# Walking a nanobody across the strand face of a DUF1579 domain

One glutamate stands out on this target. It is the only acidic side chain among the strand residues of the site, on a face otherwise rich in tryptophan, valine and alanine. The target is a DUF1579 domain-containing protein from Planctomycetota, and the binder is a nanobody. Poses and binding outcomes alike come from computed structure prediction; nobody has measured them here.

Target sequence: MDPDKPDRSEGAITASGNAVLYRWSHGGKEHNGKMEFAGQPAALRASWVDTFHAAEGLTLHGFLQHGVMHLFGTYPAGNGVEWGWQIEVDTRDRESFGLRMFNVVPAEGPVPAVALLATR

Starting binder sequence: EVQLVESGGGLVQTGDSLRLSCAASGSISGVGFLAWFRQAPGKQRELVARVIGDDDTSYADFAKVRFTISRDTAKQTVYLQMSSLRPEDTAVYYCAVAGPPRVYWGQGTQVTVSS

Co-folded model of the target and the binder:
């Protein structure tokens, strides 16, 4: 997935702003995801499920800055080692939101994994 | 669930070429961080090359000129073409599919480059 060339999709942000729902397709298969948010703008928590990446869920922590949520979590990579997973949710556009995800790989840092532009 | 099996390693001389293969069972089609890593004796496992999608590739500095990662989506296989091998390339090479909920690793294939 090229972050400069996001896929188009459909999505929603709840009326209270406490969840983001989205759909996406890849290789002819449909996937969907949901992020539920809690906490404060300076100390957000998110519960993320996605049928492709996080079917059993992942807890992320982060913050809201200038209309963009910045979220980070870790997942096991074997032998007691964890890799990072970074999500940015850009809500500044009223007709869409952007969703960018990155694998945070040792020594290389963040590498693009998902780029999605979801229309509301 | 994904299972990965590497092959193509062996003992070679400095300057030789090798092609490593990684066959996947289960779905790796489409999105995914597909990569080759290596681990030399006494060192941490390090990224060699990765591909996202079909053609978004990146390489560690030591690999940029000499190694090429590719994939065959129809065969669910990832390759690492290695040329101009050097003794410092001696390592166990691992294929990986990464992203939550976990990194899936193969068993590794040994590459030994004698001087």
């Amino acid at each position: 997935m090229d972050p400069d060339k996001p896929d188009r999709s459909e999505g929603a942000i709840t009326a209270s702003g406490n969840a983001v729902l989205y759909r996406w397709s890849h290789g002819g298969k449909e996937h969907n995801g949901k992020m539920e948010f809690a906490g404060q703008p300076a100390a957000l928590r998110a519960s993320w499920v996605d049928t492709f990446h996080a079917a059993e869920g992942l807890t992320l922590h982060g913050f809201l800055q200038h209309g963009v949520m910045h979220l980070f979590g870790t997942y096991p990579a074997g032998n007691g080692v964890e890799w990072g997973w970074q999500i940015e949710v850009d809500t500044r556009d009223r007709e869409s939101f952007g969703l960018r995800m990155f694998n945070v790989v040792p020594a290389e840092g963040p590498v693009p994994a998902v780029a999605l532009l979801a229309t509301r | 669930e994904v299972q990965l099996v590497e092959s193509g390693g062996g003992l070679v001389q400095t300057g030789d070429s090798l092609r490593l293969s990684c066959a996947a069972s289960g779905s790796i089609s489409g999105v995914g961080f597909l990569a080759w890593f290596r681990q030399a004796p006494g060192k941490q496992r390090e990224l060699v090359a990765r591909v996202i999608g079909d053609d978004d590739t990146s390489y560690a500095d030591f690999a940029k000129v000499r190694f090429t990662i590719s994939r065959d989506t129809a065969k669910q296989t990832v390759y690492l073409q290695m040329s101009s091998l050097r003794p410092e390339d001696t390592a166990v090479y691992y294929c990986a599919v990464a992203g939550p909920p976990r990194v899936y690793w193969g068993q590794g294939t040994q590459v030994t480059v004698s001087s």

Residues are numbered sequentially along each chain, not by an antibody scheme. The glutamate is the target's Glu108. Around it lie Trp83, Val105 and Val111; further along come Trp48, Tyr75 and Trp85, with loop residues such as His26, Phe52 and His53 at the edges. In the starting model, the binder's Phe33 (CDR1) sits against Trp83, Val105 and Val111, while Pro100 (CDR3) rests among Trp48, Leu58, Tyr75 and Trp85. Each step below is compared with the reference, meaning the best design so far.

Step 1. The swap is G99L, in CDR3. Gly99 has no side chain, and its backbone hydrogen-bonds to the target's Tyr75. Under G99L, predicted affinity for the target goes down sharply, and the reference stays as it was. The model no longer places the binder with confidence, so there are no new contacts to read. A likely reason is bulk: leucine puts a sizeable side chain where there was none.

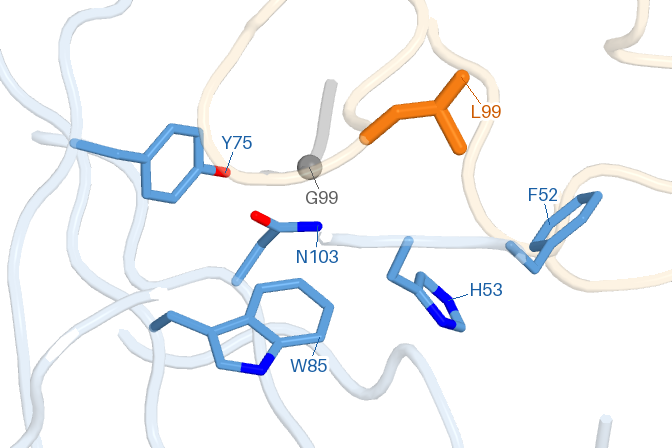
Close-up of G99L, with the old side chain gray, the new one orange and target residues Phe52, His53, Tyr75, Trp85 and Asn103 blue. Only one of the repeated predictions is pictured each time, with dashes for its possible hydrogen bonds; the text goes by what most predictions agree on, which may be fewer bonds.

Step 2. Three swaps arrive together: G30N + I52L + P101A. In CDR1, Gly30 makes a backbone hydrogen bond to His26; in CDR2, Ile52 lies against Pro112; in CDR3, Pro101 only grazes His53, Tyr75 and Pro76. If the trio is introduced, the predicted verdict for binding is improvement, and all three swaps enter the reference. The pose shifts. Leu52 now meets Val111 and Pro112, and Ala101 nestles among Trp48, His53, Tyr75 and Trp85, with a backbone hydrogen bond to His53. Asn30 has no steady contact. The small Ala101 probably suits its crowded surroundings, but the trio's gain cannot be divided.

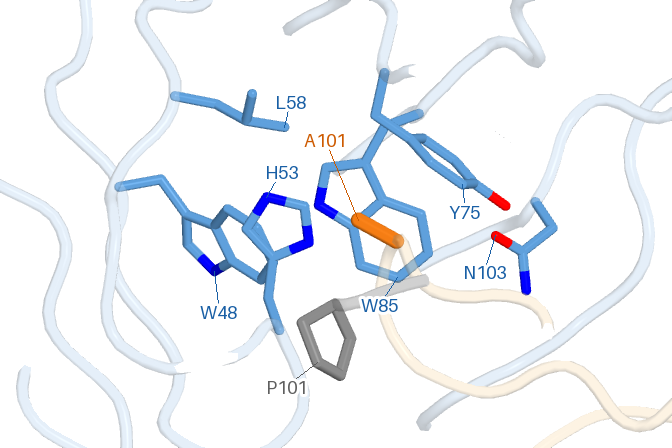
Close-up of P101A, with the old binder laid onto the new pose, near target residues Trp48, His53, Leu58, Tyr75, Trp85 and Asn103.

Step 3. The swaps are S58W + A101G + V103E. Ser58 (CDR2) brushes Glu108, Ala101 holds the contacts just described, and Val103 (CDR3) rests on Tyr75 and Trp83. The target is bound by this variant, the model predicts, far less readily than by the reference, which is kept. No trustworthy pose emerges. Glu103 would set a charge beside two aromatic rings, a plausible cost, though the three swaps cannot be separated.

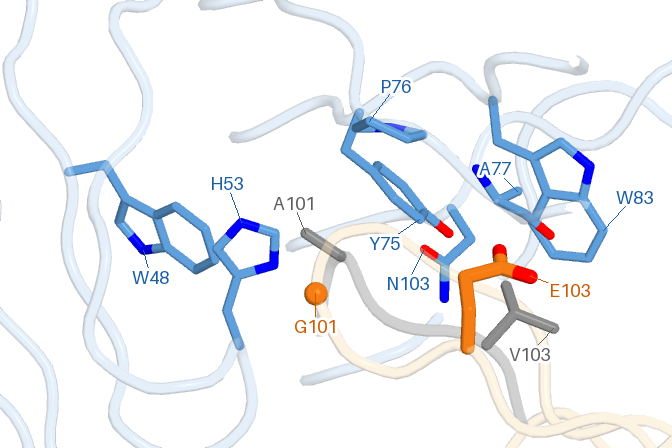
Close-up of A101G + V103E, with the variant laid onto the earlier design's pose, near target residues Trp48, His53, Tyr75, Pro76, Ala77, Trp83 and Asn103.

Step 4. Next come L52I + S58K + A101G. Leu52 lies on Val111 and Pro112, Ser58 brushes Glu108, and Ala101 sits among the aromatic residues. Under these swaps, predicted affinity for the target goes down by a large margin, and none is kept. Again the placement is too uncertain to read. A101G is shared with step 3, which makes the loss of alanine's methyl group a suspect, not a proven cause.

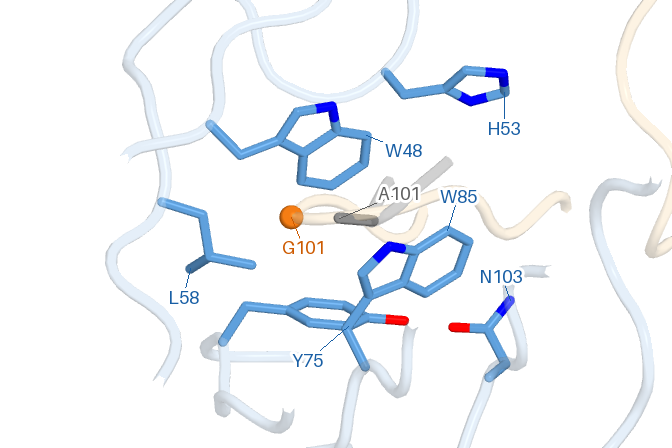
Close-up of A101G, near target residues Trp48, His53, Leu58, Tyr75, Trp85 and Asn103.

Step 5. The single swap is R50M, in CDR2. Arg50 forms a salt bridge with the target's Glu108. If R50M is introduced, the predicted verdict for binding is severe impairment, and Arg50 stays. The variant has no reliable pose, but the inference is simple: methionine has no charge with which to answer the glutamate.

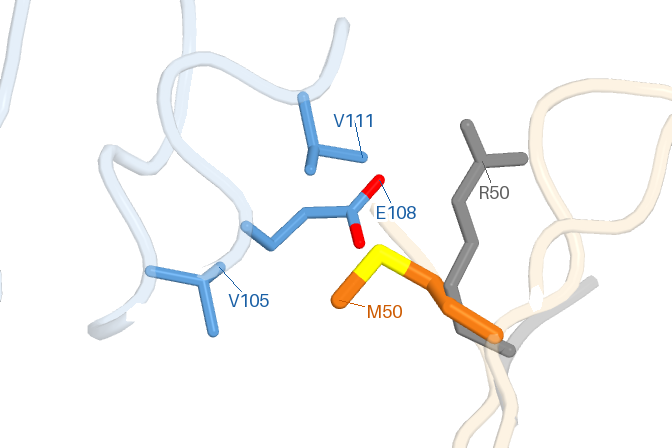
Close-up of R50M, with the variant laid onto the earlier design's pose, near target residues Val105, Glu108 and Val111.

Step 6. The swap is R102G, in CDR3. The side chain of Arg102 hydrogen-bonds to the backbone of Phe52 and lies against Phe52 and His53. The target is bound by the R102G variant, on prediction, far less readily than by the reference, so Arg102 remains. The model gives no dependable pose. Glycine has no side chain to supply either the hydrogen bond or the packing, which probably matters.

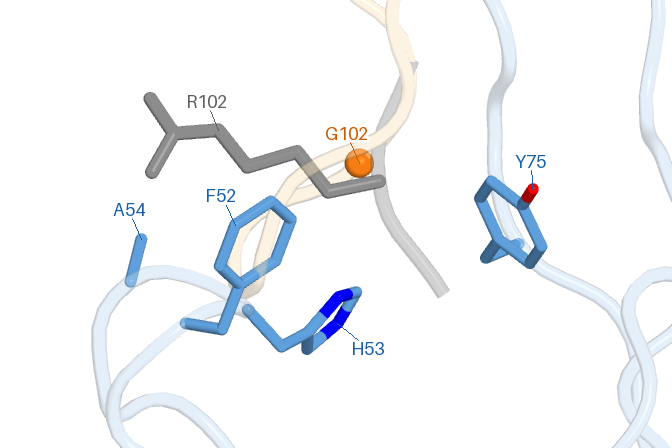
Close-up of R102G, with the variant laid onto the earlier design's pose, near target residues Phe52, His53, Ala54 and Tyr75.

Step 7. The swap is P100Y, in CDR3. Pro100 now touches Trp24, Trp48, Phe52, Trp85 and Val114. Under P100Y, predicted affinity for the target holds steady; the swap is not carried forward. Tyr100 keeps all of those neighbors except Trp48, while Val31 loses Trp24 and Arg102 loses its packing on Phe52. An aromatic ring seems at home among these largely hydrophobic residues, with small losses nearby.

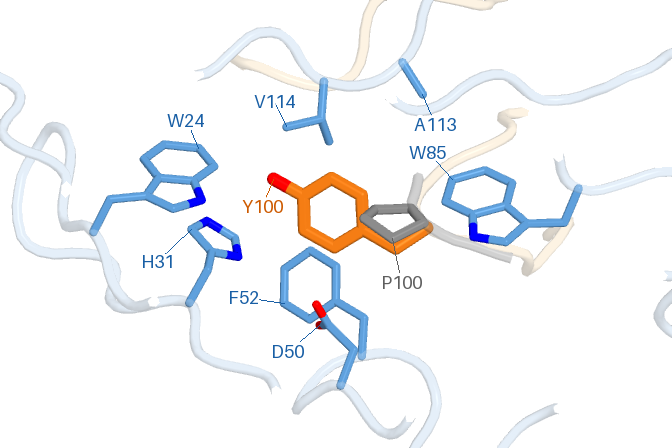
Close-up of P100Y, near target residues Trp24, His31, Asp50, Phe52, Trp85, Ala113 and Val114.

Step 8. Four swaps are tried: N30L + D54E + P100A + R102A. Asn30 and Asp54 (CDR2) have no steady contact; Pro100 and Arg102 have those already described. If the four are introduced, the predicted verdict for binding is severe impairment, and the reference is unchanged. The pose shifts. Leu30 and Glu54 still touch nothing steadily, Ala100 keeps Trp48 and Trp85 and meets His53, and Ala102 merely skims Tyr75. Neighboring Ala101 loses its hydrogen bond to His53. The shortened side chains at 100 and 102 may explain much of this, but their shares are unknown.

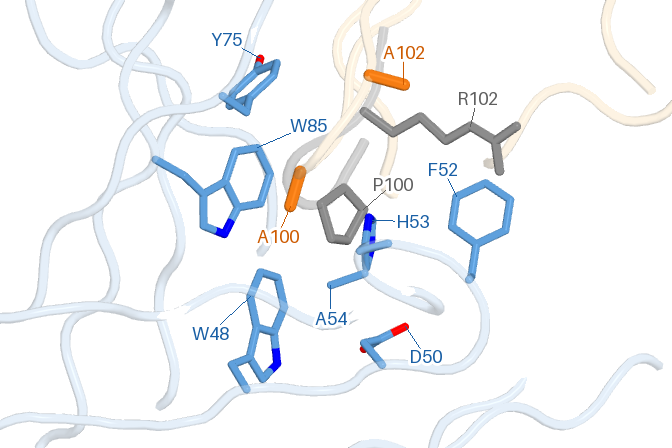
Close-up of P100A + R102A, near target residues Trp48, Asp50, Phe52, His53, Ala54, Tyr75 and Trp85.

Step 9. The swap is S58R, in CDR2, where Ser58 only brushes Glu108. The target is bound by the S58R variant, the model predicts, more readily than by the reference, and Arg58 is carried forward. Its own contact with Glu108 remains slight. Elsewhere, Gln39 gains a hydrogen bond to Asn79, and Val31 loses Trp24. A positive charge near the glutamate may help, but the contacts do not fully explain the gain.

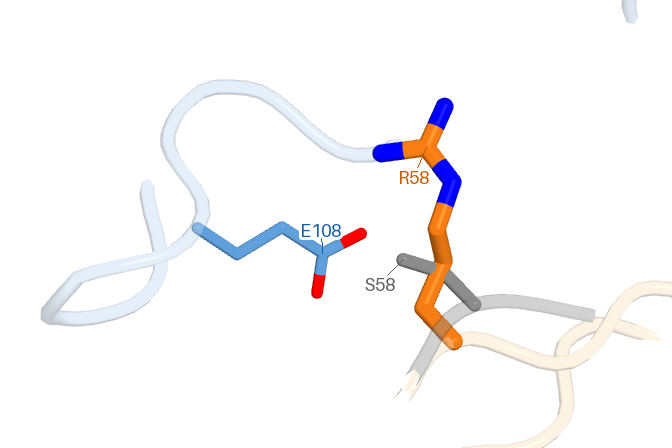
Close-up of S58R, near target residue Glu108.

Step 10. The swap is A101M, in CDR3. Ala101 touches Trp48, His53, Tyr75 and Trp85, with backbone hydrogen bonds to His53 and Asn103. Under A101M, predicted affinity for the target goes down, and alanine stays. The pose shifts: Met101 trades His53 for Leu58 and keeps only the bond to Asn103, while Pro100 loses Trp24 and Phe52. The longer side chain probably needs more room than alanine's space offers.

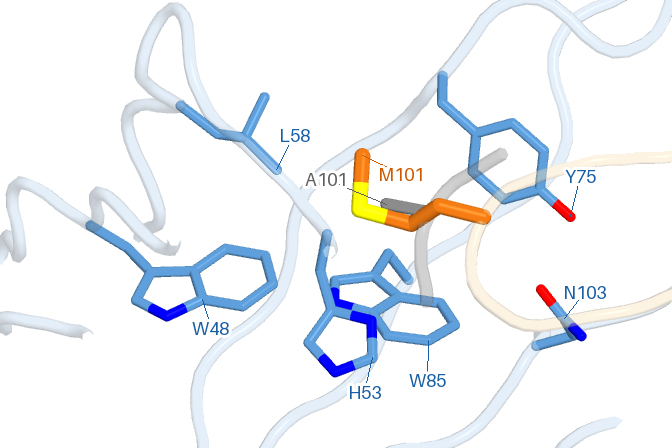
Close-up of A101M, near target residues Trp48, His53, Leu58, Tyr75, Trp85 and Asn103.

Step 11. Four swaps come together: V31I + G32R + F33Y + T57K. In CDR1, Val31 rests on Phe52, Gly32 skims Asp7, and Phe33 covers Trp83, Val105 and Val111; Thr57 (CDR2) has no steady contact. If they are introduced, the predicted verdict for binding is improvement, and all four join the reference. Ile31 keeps Phe52, Arg32 reaches Met1 and His26, and Lys57 touches nothing steadily. Tyr33 keeps both valines, loses Trp83 and hydrogen-bonds to Glu108. Asn30 now meets Trp24 and Ser25. Tyrosine's added hydroxyl plausibly suits the glutamate, though the gain belongs to the group.

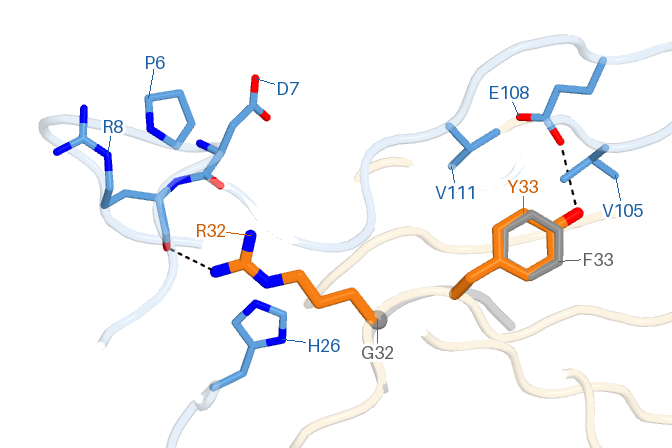
Close-up of G32R + F33Y, near target residues Pro6, Asp7, Arg8, His26, Val105, Glu108 and Val111.

Step 12. The swaps are I31V + Y33N + Y104P. Ile31 and Tyr104 (CDR3) both lie on Phe52, and Tyr33 holds the valines and Glu108. The target is bound by this variant, on prediction, far less readily than by the reference, which stands. In a shifted pose, Val31 and Pro104 have no steady contact, and Asn33 just skims Ala113. Asn30 also loses Trp24 and Ser25. Giving up two aromatic rings is a likely cost, though the swaps are not isolated.

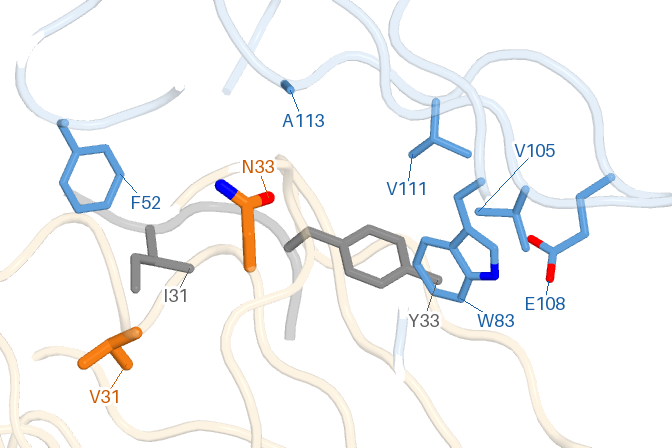
Close-up of I31V + Y33N, near target residues Phe52, Trp83, Val105, Glu108, Val111 and Ala113.

Step 13. The swap is N30D, in CDR1. Asn30 touches Trp24, Ser25 and Gly28, makes a backbone hydrogen bond to His26, and uses its side chain to bond to the backbone of His26, Gly28 and Lys29. Under N30D, predicted affinity for the target holds steady, and asparagine is retained. Asp30 keeps the backbone bond, forms a salt bridge with Lys29, hydrogen-bonds to His31 and packs against Lys29 and Phe52. The new charge pairing perhaps offsets the contacts given up.

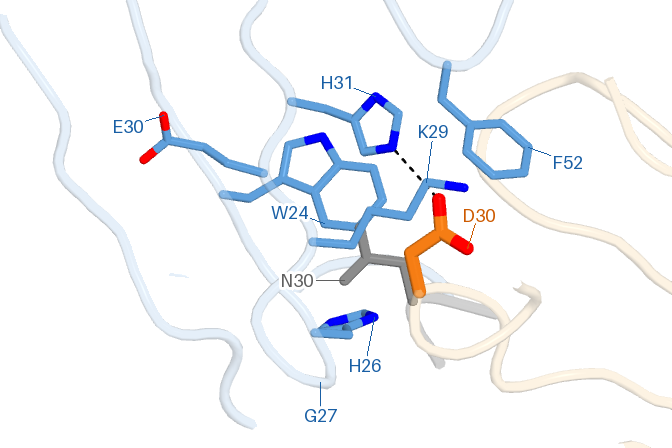
Close-up of N30D, near target residues Trp24, His26, Gly27, Lys29, Glu30, His31 and Phe52.

Step 14. The swaps are N30S + R50H + R102V. They replace Asn30 with its loop contacts, Arg50 with its salt bridge to Glu108, and Arg102 with its hold on Phe52 and His53. If they are introduced, the predicted verdict for binding is severe impairment, and none is adopted. No confident placement results. Valine cannot hydrogen-bond through its side chain as Arg102 does, one likely contributor among three.

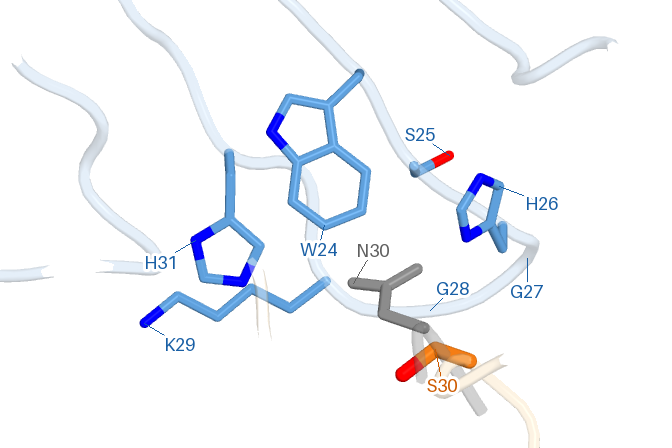
Close-up of N30S, with the variant laid onto the earlier design's pose, near target residues Trp24, Ser25, His26, Gly27, Gly28, Lys29 and His31.

Step 15. The swaps are R50K + R102P + Y104W. Arg50 pairs with Glu108, Arg102 bonds to the backbone of Phe52, and Tyr104 lies on Phe52. The target is bound by this variant, the model predicts, far less readily than by the reference, which is kept. The pose cannot be trusted. Lys50 retains a positive charge and Trp104 an aromatic ring, so the loss of arginine at 102 is a reasonable suspect, but no more than that.

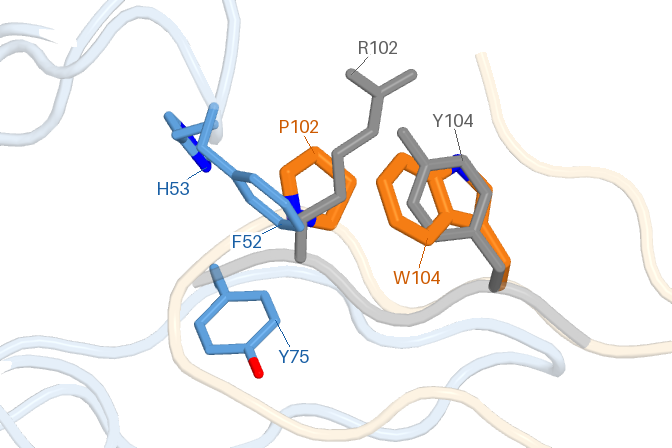
Close-up of R102P + Y104W, with the variant laid onto the earlier design's pose, near target residues Phe52, His53 and Tyr75.

Step 16. The swaps are L52Q + P100L + R102Y. Leu52 touches Met1, Val111 and Pro112; Pro100 touches Trp24, Phe52, Trp85 and Val114; Arg102 holds Phe52 and His53. Under these swaps, predicted affinity for the target goes down steeply, and the reference stays. Gln52 keeps Val111 and bonds to the backbone of Pro112, Leu100 gains Trp48 but loses Trp24, and Tyr102 keeps only His53. Asn30 loses several contacts too. Polar glutamine may suit this greasy patch poorly, but the blame cannot be assigned.

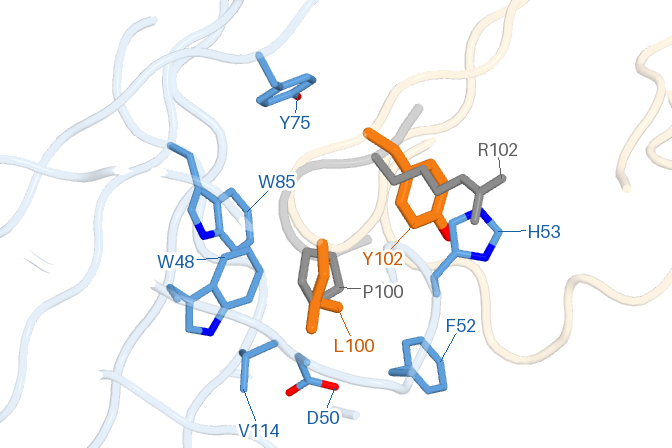
Close-up of P100L + R102Y, near target residues Trp48, Asp50, Phe52, His53, Tyr75, Trp85 and Val114.

Step 17. The swaps are I31M + R32Y + G99V. Ile31 rests on Phe52, Arg32 on Met1 and His26, and the backbone of Gly99 hydrogen-bonds to Asn103. If they are introduced, the predicted verdict for binding is severe impairment, and all three are dropped. Met31 finds no steady contact, Tyr32 skims Asp7 and Ala113, and Val99 keeps its backbone bond. Asn30 loses Trp24, Ser25 and its backbone bond to His26. Added bulk at 99 may hurt again, as in step 1, but here it is not isolated.

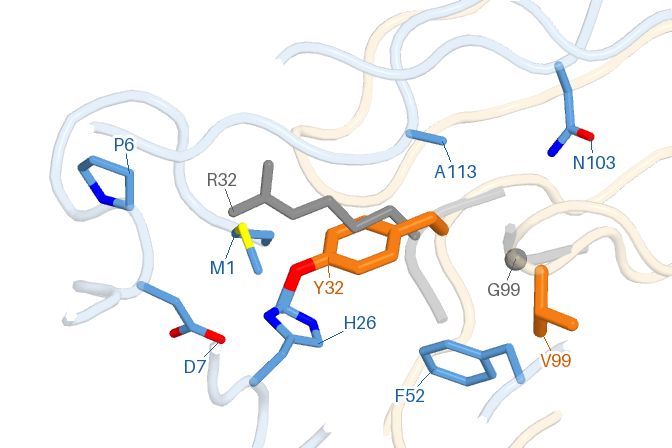
Close-up of R32Y + G99V, near target residues Met1, Pro6, Asp7, His26, Phe52, Asn103 and Ala113.

Step 18. The swaps N30G + R32G + A101P put back three starting residues. Asn30 has its network around His26, Arg32 touches Met1 and His26, and Ala101 sits among Trp48, His53, Tyr75 and Trp85. The target is bound by this variant, on prediction, far less readily than by the reference, which is unchanged. The pose shifts. Gly30 keeps only a backbone bond to His26, Gly32 touches nothing steadily, and Pro101 grazes its surroundings. Tyr33 loses its bond to Glu108. Two side chains vanish at once, a likely part of the cost.

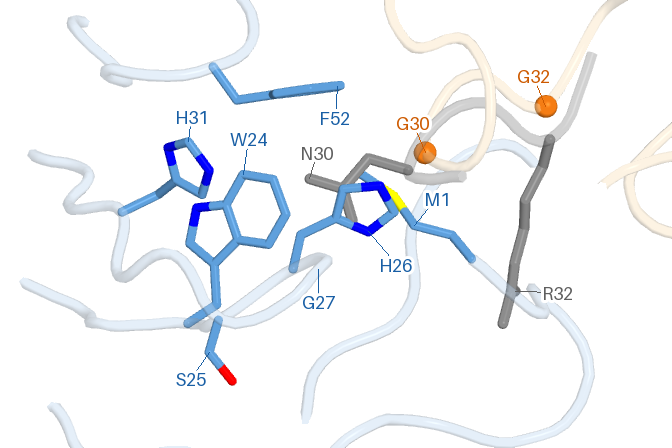
Close-up of N30G + R32G, near target residues Met1, Trp24, Ser25, His26, Gly27, His31 and Phe52.

Step 19. The swap is R32G alone, removing the arginine that touches Met1 and His26. Under R32G, predicted affinity for the target goes down, and Arg32 is kept. Gly32 has no steady contact, and Asn30 gains packing on His26 but loses Trp24, Ser25 and its side-chain bond to the backbone of His26. The arginine side chain apparently contributes directly and may help its neighbor.

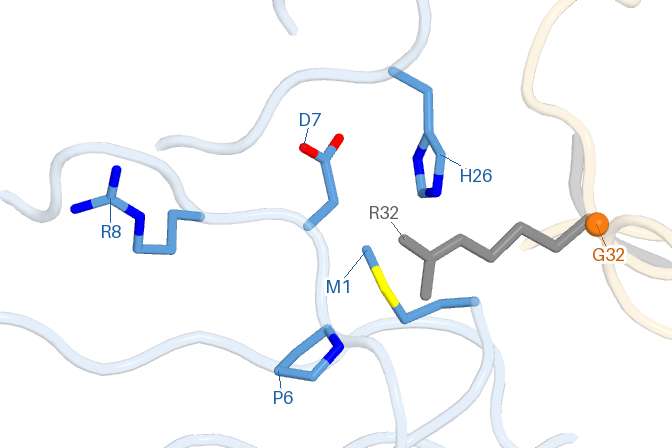
Close-up of R32G, near target residues Met1, Pro6, Asp7, Arg8 and His26.

The best design overall is the reference set at step 11. It carries G30N + V31I + G32R + F33Y + I52L + T57K + S58R + P101A, and its predicted binding is far better than the start's.

Final binder sequence: EVQLVESGGGLVQTGDSLRLSCAASGSISNIRYLAWFRQAPGKQRELVARVLGDDDKRYADFAKVRFTISRDTAKQTVYLQMSSLRPEDTAVYYCAVAGPARVYWGQGTQVTVSS

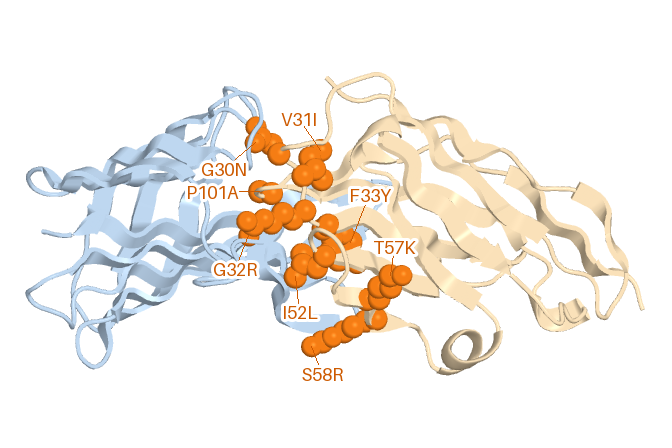
The whole final complex, with the target pale blue, the binder pale orange and the side chains that differ from the start shown as orange spheres.

What does this target want from a binder? The predictions favor a positive charge facing Glu108. Arg50 is the clearest case, since losing it alone costs heavily; lysine and histidine there were tried only in failing groups. Arg58 helps on its own, for reasons the contacts leave partly open, and Tyr33 adds a hydrogen bond to the same glutamate.

In CDR3, the predictions favor keeping Gly99 free of a side chain, a small alanine at 101, and Arg102 against Phe52 and His53. Methionine at 101 is worse by itself, while glycine and proline there fared badly only in company. Position 100 tolerates proline or tyrosine among the aromatic residues; alanine and leucine remain unresolved. Val103 and Tyr104 offer hydrophobic and aromatic contact, but their replacements were never tested alone.

In CDR1, Arg32 earns its place near Met1 and His26, and position 30 accepts asparagine or aspartate about equally. Leu52 suits the patch around Val111 and Pro112, though its own share is unproven. Above all, the predictions advise against removing the arginines at 50 and 102 or adding bulk at 99.